Designing an antibody Fv against a bacterial thioesterase domain-containing protein

The site on this bacterial thioesterase domain-containing protein posed a problem of mixed chemistry. Arginines and lysines lay among hydrophobic residues, largely in loops, so a binder had to cover nonpolar surface while compensating charged groups for the water they lost.

Target sequence: MISHDHLVKIYYKDVDQMGIVYYSRYLEYFEASRTELLASIGLGVTDIEKNGIILPVISSHCEYSRGAKFEQKITVRSKISSIPRSRLHIDYYVFLNNEREILVSGYTEHAFINDKGVAVRAPKMILDCFRQEGLVAIGK

Starting Fv: VH: QVQLVQSGAEVKKPGASVKVSCKASGYTFTDYQINWVRQAPGQGLEWMGDIGDDPGDTQYDKKFQGRVTMTRDTSISTAYMELSRLRSDDTAVYYCARSNYYDDYLDESIVWGQGTTVTVSS VL: DIQMTQSPSFLSASVGDRVTITCRASQGIGDYLAWYQQKPEKAPKRLIYAASNLQSGVPSRFSGSGSGTEFTLTISSLQPEDFATYYCQQDYQVTDTFGQGTKLEIK

Predicted starting complex, target first:
């Protein structure tokens, strides 16, 4: 598997009236973490777009166990466990930097869409980047 | 000795459903996908869809969307294709075929079932 | 969706002839194209994958070429066992598409 840790410090703009991070903010943190993860293996937005492919989110999921508060520092871990076929699945784990307890977990699923708006299987150039990192097919 | 063995011929009336089975042996069932392809008498090949691992690793051709369901039972290495609301132009031979999940540059041969004839007549 | 158009629909040729079958995609598909042979009352057999790669066990008289939208299957010296229907297939989309087929008859 491959993963990336995105560090976030919680400011007033992130918290709701109850004093904890507003639930939808975690989707923004997920996006930052996965963008950094993909860039780290040669799949930055520019690299993918040069090849005529976009990766829209087609579904997302979050489980909220505990809230993060103003001035806390959190780690947003994105993880890809296997090479994609028709969809890219990314798991996320959020925890305080000095703790191991998961505050939030979730996932996103992405389609591969070409410049004609056609849904395609994961292109070879994308698969090659994952294979170079040692990822294998699901169930292996 | 990779093998796919399909269920026997079926005769159905319009409006009914049919469920064709495809039992795999000689390989690790969950490492590959199963495709379903049909061929009406005297006609060309028509790809219907494929299924990989659960959940959600299923693709259907839009012609069959809403009428076809592809499933598998990994405990008995068997794939299924169910087609509902049958009509006379669904008369065809239905094939299952094992292929790699990734249809890129792999030299692995596709393994086909023997075909299942489904006849839809009033 | 991507449509695949084969030509010709029918081809009659003699043993020893060079035979060419073409396939055109309605949009660019890179090299994501396969060629299949089907004999009467038999399951299809893949001959070529990724436009030009010969499947193991397929005779070297078969070859494939092309990329993008135009693809060709060539049989360099036709043999009696090559009587069959030939299909191209794109596997670029999440949903596959076969061409209409080319029936090859041996004189």
């Amino acid at each position: 598997m491959i993963s990336h840790d995105h560090l976030v410090k919680i400011y007033y703009k992130d918290v709701d009236q109850m004093g904890i991070v507003y639930y939808s903010r975690y989707l923004e943190y997920f996006e930052a973490s996965r963008t950094e993860l993909l860039a780290s293996i040669g799949l930055g937005v520019t690299d993918i777009e040069k090849n005529g492919i976009i990766l829209p989110v087609i579904s997302s999921h979050c489980e909220y166990s505990r809230g993060a508060k103003f001035e806390q520092k959190i780690t947003v871990r994105s993880k890809i466990s296997s090479i994609p076929r028709s969809r890219l699945h990314i798991d996320y784990y959020v925890f305080l930097n000095n703790e191991r307890e998961i505050l939030v977990s979730g996932y996103t699923e992405h389609a591969f869409i070409n410049d004609k708006g056609v849904a395609v299987r994961a292109p070879k150039m994308i698969l090659d980047c994952f294979r170079q990192e040692g990822l294998v097919a699901i169930g292996k | 000795q990779v093998q796919l063995v399909q269920s026997g011929a079926e005769v159905k009336k319009p409006g009914a459903s049919v469920k064709v089975s495809c039992k795999a042996s000689g390989y690790t069932f969950t490492d590959y996908q199963i495709n379903w392809v049909r061929q009406a008498p005297g006609q060309g090949l028509e790809w219907m869809g494929d299924i990989g691992d659960d959940p959600g690793d299923t693709q259907y051709d839009k012609k069959f969307q809403g009428r076809v369901t592809m499933t598998r039972d990994t405990s008995i290495s068997t794939a299924y294709m169910e087609l509902s609301r049958l009509r006379s132009d669904d008369t065809a031979v239905y094939y299952c075929a094992r292929s790699n999940y990734y249809d890129d540059y792999l030299d692995e041969s596709i393994v086909w079932g023997q075909g299942t004839t489904v006849t839809v007549s009033s | 969706d991507i449509q695949m158009t084969q030509s010709p629909s029918f081809l009659s040729a003699s043993v020893g002839d060079r035979v060419t079958i073409t396939c055109r995609a309605s949009q660019g598909i890179g090299d994501y194209l396969a060629w299949y042979q089907q004999k009467p009352e038999k399951a299809p057999k893949r001959l070529i994958y990724a436009a030009s790669n010969l499947q193991s066990g397929v005779p070297s008289r078969f070859s494939g070429s092309g990329s993008g939208t135009e693809f060709t299957l060539t049989i360099s010296s036709l043999q009696p066992e090559d009587f069959a229907t030939y299909y191209c297939q794109q596997d670029y989309q999440v949903t596959d598409t076969f061409g209409q087929g080319t029936k090859l008859e041996i004189k």

All structures and binding outcomes were computed, and none was measured. Binder residues are marked heavy or light and numbered sequentially along each chain; unmarked residues belong to the target. Initially, heavy Q33, D50, D57 and Y101 surrounded target R85, while light CDR3 lay along target residues V118 to R121.

1. Heavy G56R/light D91N replaced a glycine without stable contacts and an aspartate whose backbone hydrogen-bonded to R121. The takeaway was that predicted binding improved, making this variant the current lead. Heavy R56 formed a salt bridge with E109 and a hydrogen bond to H89, while light N91 kept the backbone bond. The added contacts may have helped, although neither mutation was tested alone.

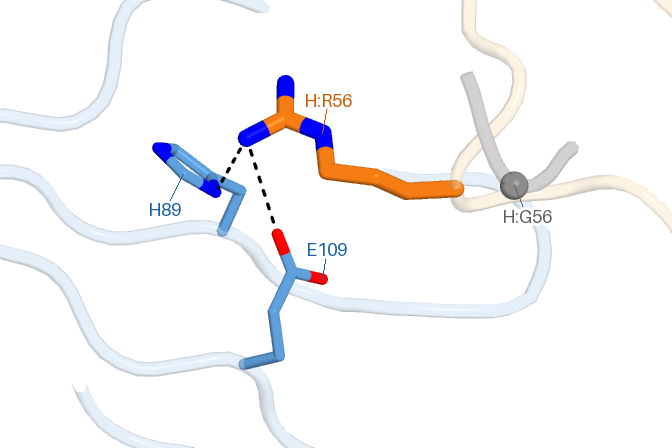
Heavy G56R is shown with H89 and E109, with the old residue gray, the new one orange and target residues blue. These views use one predicted model apiece and draw its polar contacts as dashes; the text goes by what most predictions agree on, which may be fewer bonds.

2. Heavy D103T/light D96Y removed two aspartates, the first without a steady partner and the second salt-bridged to R121. Against the target, this variant was predicted to perform better than the current lead, and replaced it. Heavy T103 remained unengaged, but light Y96 both hydrogen-bonded to R121 and lay against it. An aromatic ring can cover arginine's flat surface, which may have repaid the lost charge pair.

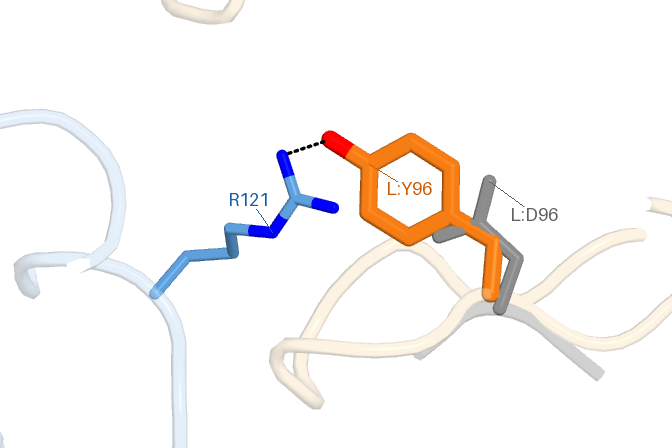
Light D96Y is shown beside R121.

3. Light Q93M/T95D changed a CDR3 glutamine resting on V118 and a threonine with no lasting contact. In the modelled complex, the pair was strongly affinity-reducing and was discarded. Neither new residue engaged the target, the binder shifted, and light Y32 lost its bond to the K124 backbone. The mutations may have disturbed the loop shape that positioned the Fv.

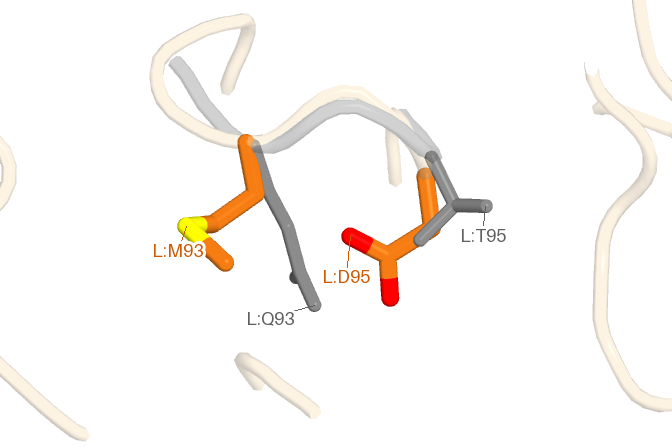
Light Q93M/T95D is shown with the earlier binder superimposed on the variant's pose.

4. Light Q93V/V94E altered the same glutamine and a valine that lay against A119 and V120, sharing a backbone hydrogen bond with A119. When these mutations entered the current lead, predicted binding was greatly weakened. Light V93 only grazed the target, and in a shifted pose light E94 paired with R87 but left A119 and V120. The salt bridge apparently could not replace a close fit to that strand.

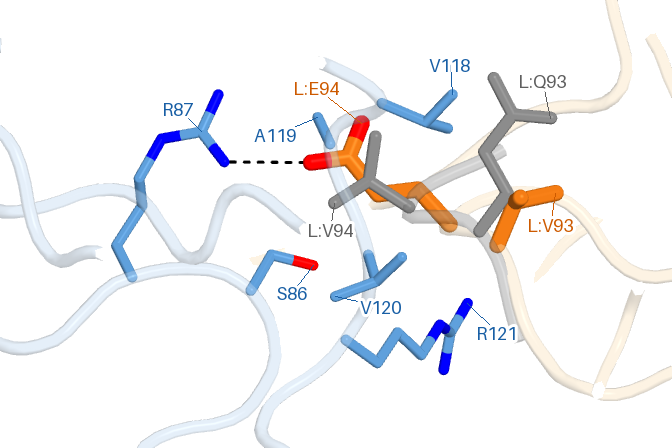
Light Q93V/V94E is shown with S86, R87 and V118 to R121.

5. Heavy R56L/light V94A replaced the arginine, which by then had no steady partner, and shortened the valine facing A119 and V120. Predicted binding went down sharply. The variant could not be placed reliably on the target, so no contacts explained the result, although lost valine packing was a plausible contributor.

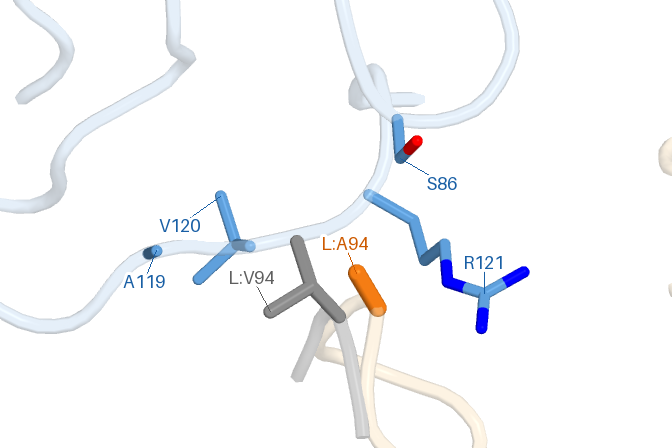
Light V94A is overlaid on the earlier design's pose, near S86, A119, V120 and R121.

6. Heavy Y32Q/Q33E/Y101W changed an unengaged tyrosine, a glutamine hydrogen-bonded to R85 and a CDR3 tyrosine touching I83 and R85. The variant showed greatly improved predicted binding and became the current lead. Heavy E33 formed salt bridges with both R85 and R121. Heavy W101 covered I83, P84, R85, L127 and A137 and hydrogen-bonded to the P84 backbone, while heavy Q32 made no steady contact. Charge pairing and the broader ring probably both helped, but their shares could not be separated.

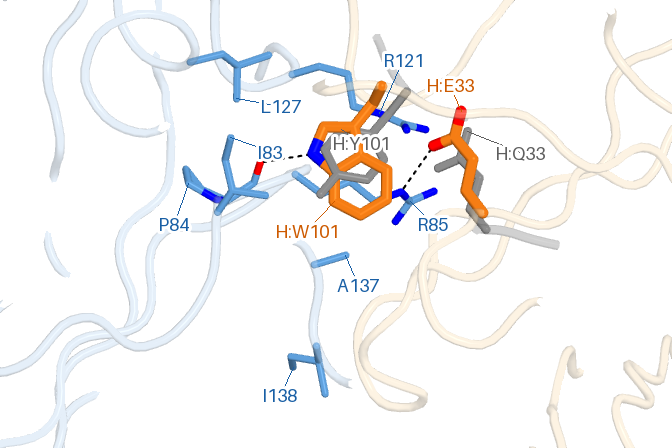
Heavy Q33E/Y101W is shown with I83, P84, R85, R121, L127 and A137.

7. Heavy E33D/G52N shortened the glutamate bridging both arginines and enlarged a CDR2 glycine that skimmed R85. Here the prediction was that binding deteriorated, and the current lead stood. Heavy D33 reached only R85, heavy N52 added no firm contact, and heavy D53 and D54 lost contacts at A137 and I138. Either the shorter acid or crowding at the glycine could have been responsible.

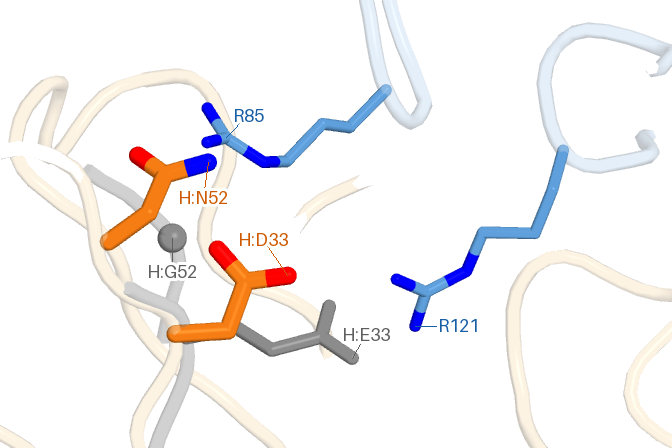
Heavy E33D/G52N is shown with R85 and R121.

8. Heavy I51Q/heavy W101I/light Y96E replaced an isoleucine at the margin of R85, the tryptophan spanning I83 to R85, L127 and A137, and the tyrosine on R121. The variant was predicted to bind far worse than the current lead. Heavy I101 touched only I83 and R85. Light E96 paired with R121, but heavy E33 and D50 lost their salt bridges to R85. Reduced nonpolar coverage and a disrupted charge network were likely causes.

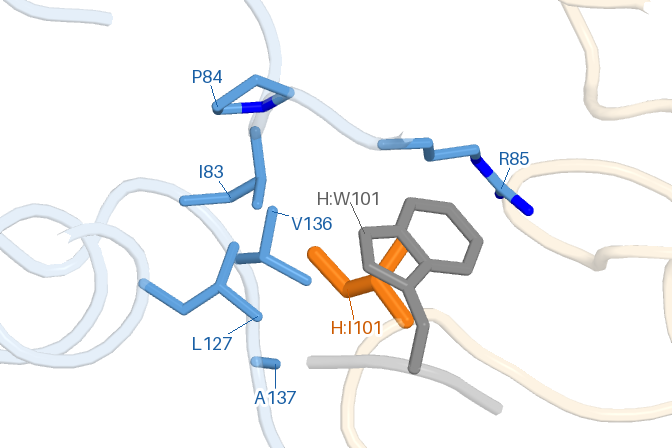
Heavy W101I is shown with I83, P84, R85, L127, V136 and A137.

9. Heavy T30W/light V94M enlarged a CDR1 threonine bonded to the G139 backbone and the valine on A119 and V120. For the complex, this was computed to be a large loss of affinity. Heavy W30 gave up the hydrogen bond and scarcely met the target. Light M94 touched more residues but lost the backbone bond to A119, suggesting that extra bulk was a poor exchange for aligned hydrogen bonds.

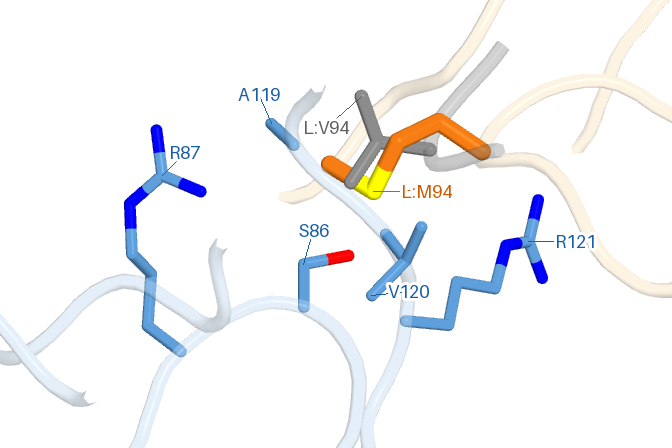
Light V94M is shown with S86, R87 and A119 to R121.

10. Light Y92L/V94T changed that valine again, along with a tyrosine that rested on V120 and hydrogen-bonded to N114 and the R121 backbone. With both introduced, modelled binding was much weaker. Light T94 kept the valine's contacts, whereas light L92 lost both hydrogen bonds, and heavy Y102 lost packing elsewhere. This pointed toward the missing tyrosine, though a cost from placing polar threonine against nonpolar residues remained possible.

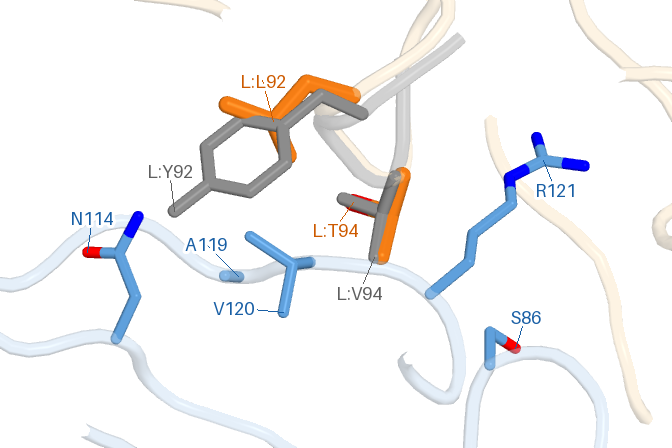
Light Y92L/V94T is shown with S86, N114 and A119 to R121.

11. Light Y32D/Y92W replaced two tyrosines, one bonded to the K124 backbone and the other contacting N114, V120 and R121. Expected binding fell steeply. No dependable pose emerged, leaving the cause uncertain, but neither replacement offered tyrosine's combination of a ring and a terminal hydroxyl.

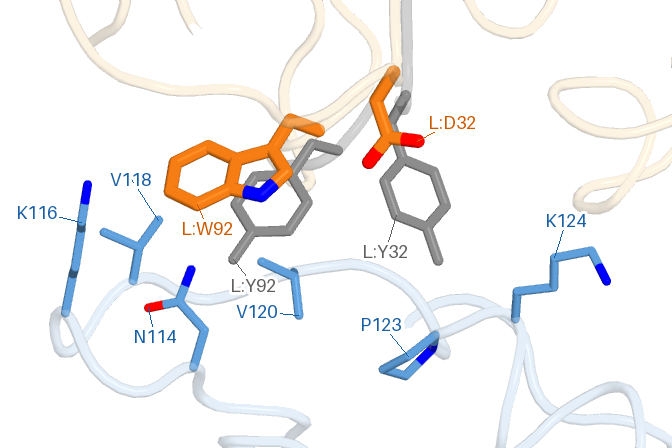
Light Y32D/Y92W is shown with N114, K116, V118, V120, P123 and K124.

12. Heavy D31E/E33D/G52W altered an aspartate loosely adjoining A137, I138 and K140, the glutamate between R85 and R121, and the glycine near R85. The variant showed greatly reduced predicted binding. Heavy E31 found no partner, and heavy D33 again missed R121. Heavy W52 lay against R85, but heavy D53 and D54 lost contacts with I138, suggesting that the large ring displaced CDR2.

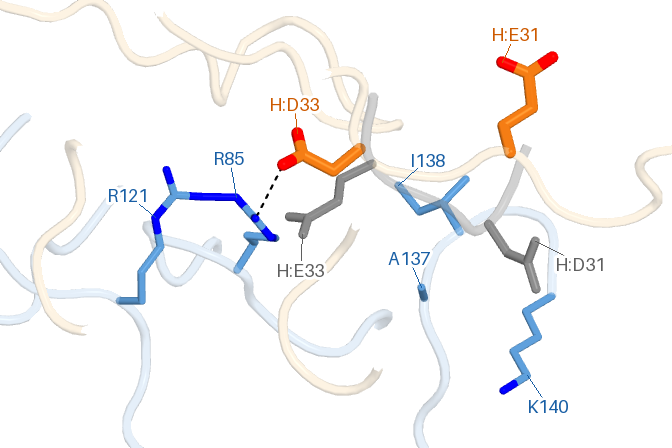
Heavy D31E/E33D is shown with R85, R121, A137, I138 and K140.

13. Heavy G52R/Q59T changed the same glycine and a glutamine that touched and hydrogen-bonded to S86. The upshot was a severe deterioration in predicted binding. Heavy T59 kept only the hydrogen bond. Heavy R52 reached the I83 backbone and pressed against R85, while heavy D50 lost its R85 salt bridge and heavy D53 lost contacts with A137 and I138. Bulk and positive charge probably suited this arginine's surroundings poorly.

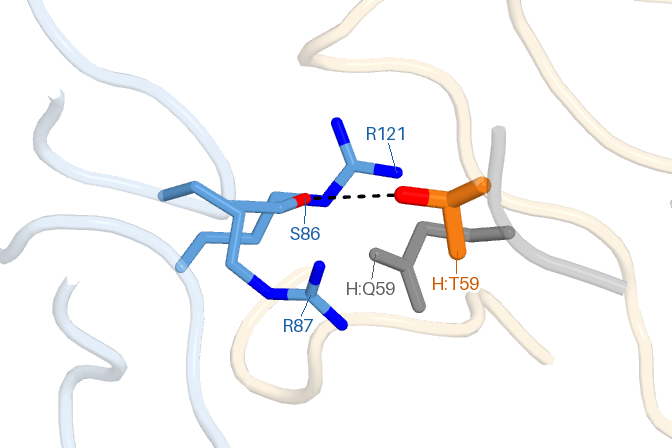
Heavy Q59T is shown with S86, R87 and R121.

14. Heavy D54N/heavy Y102F/light A50S replaced an aspartate on I138, a tyrosine contacting I83, R131, V136 and A137, and an alanine just reaching K124. In the prediction, this variant performed far worse than the current lead. Light S50 gained a hydrogen bond to K124, but heavy F102 left I83 and A137, and heavy N54 and D53 left I138. A looser hold on the target's terminal loop was a likely reason, though no single mutation could be blamed.

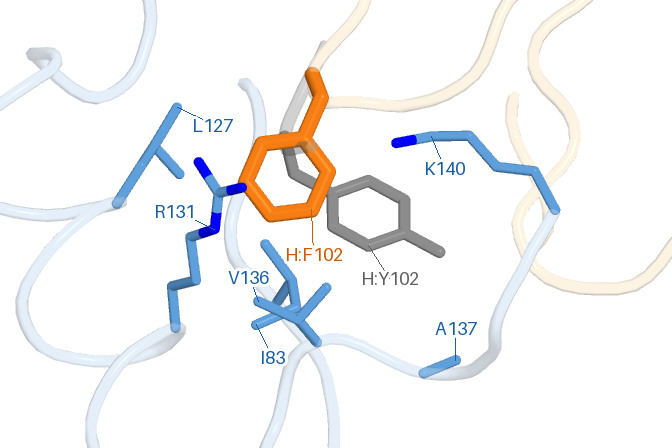
Heavy Y102F is shown with I83, L127, R131, V136, A137 and K140.

The best design was variant 6, predicted to bind far better than the start. It carried heavy Y32Q/Q33E/G56R/Y101W/D103T and light D91N/D96Y.

Final Fv: VH: QVQLVQSGAEVKKPGASVKVSCKASGYTFTDQEINWVRQAPGQGLEWMGDIGDDPRDTQYDKKFQGRVTMTRDTSISTAYMELSRLRSDDTAVYYCARSNWYTDYLDESIVWGQGTTVTVSS VL: DIQMTQSPSFLSASVGDRVTITCRASQGIGDYLAWYQQKPEKAPKRLIYAASNLQSGVPSRFSGSGSGTEFTLTISSLQPEDFATYYCQQNYQVTYTFGQGTKLEIK

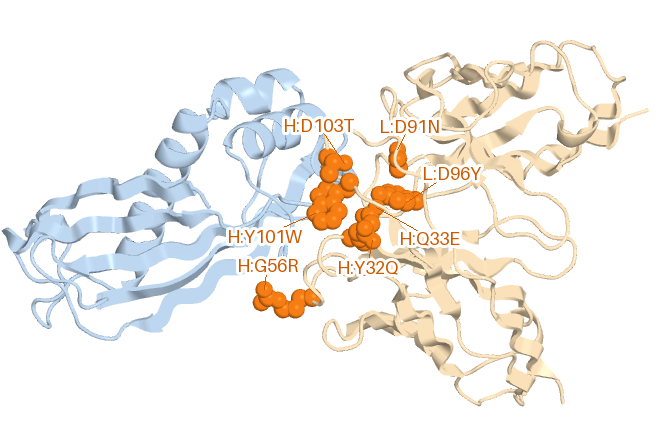
The final complex is shown with the target pale blue, the binder pale orange and side chains that differ from the start as orange spheres.

For this target, the predictions favored acids around R85 and R121, supplied by heavy E33, D50 and D57, with glutamate's length at heavy 33 reaching both arginines. They favored aromatic packing alongside those charges: heavy W101 and Y102 over I83 and A137, and light Y96 against R121. Light Y92, Q93 and V94 held the stretch from V118 to R121, with a compact nonpolar side chain apparently suiting light 94, while heavy T30, D53 and D54 held the terminal loop.

The changes to avoid, all inferred from combined mutations, were adding a side chain at heavy G52, shortening heavy E33, shrinking heavy W101 and replacing light Y92, Q93 or V94. New contacts were generally not favored when they cost the arginine salt bridges at heavy 33 and 50 or the backbone pairing of light CDR3.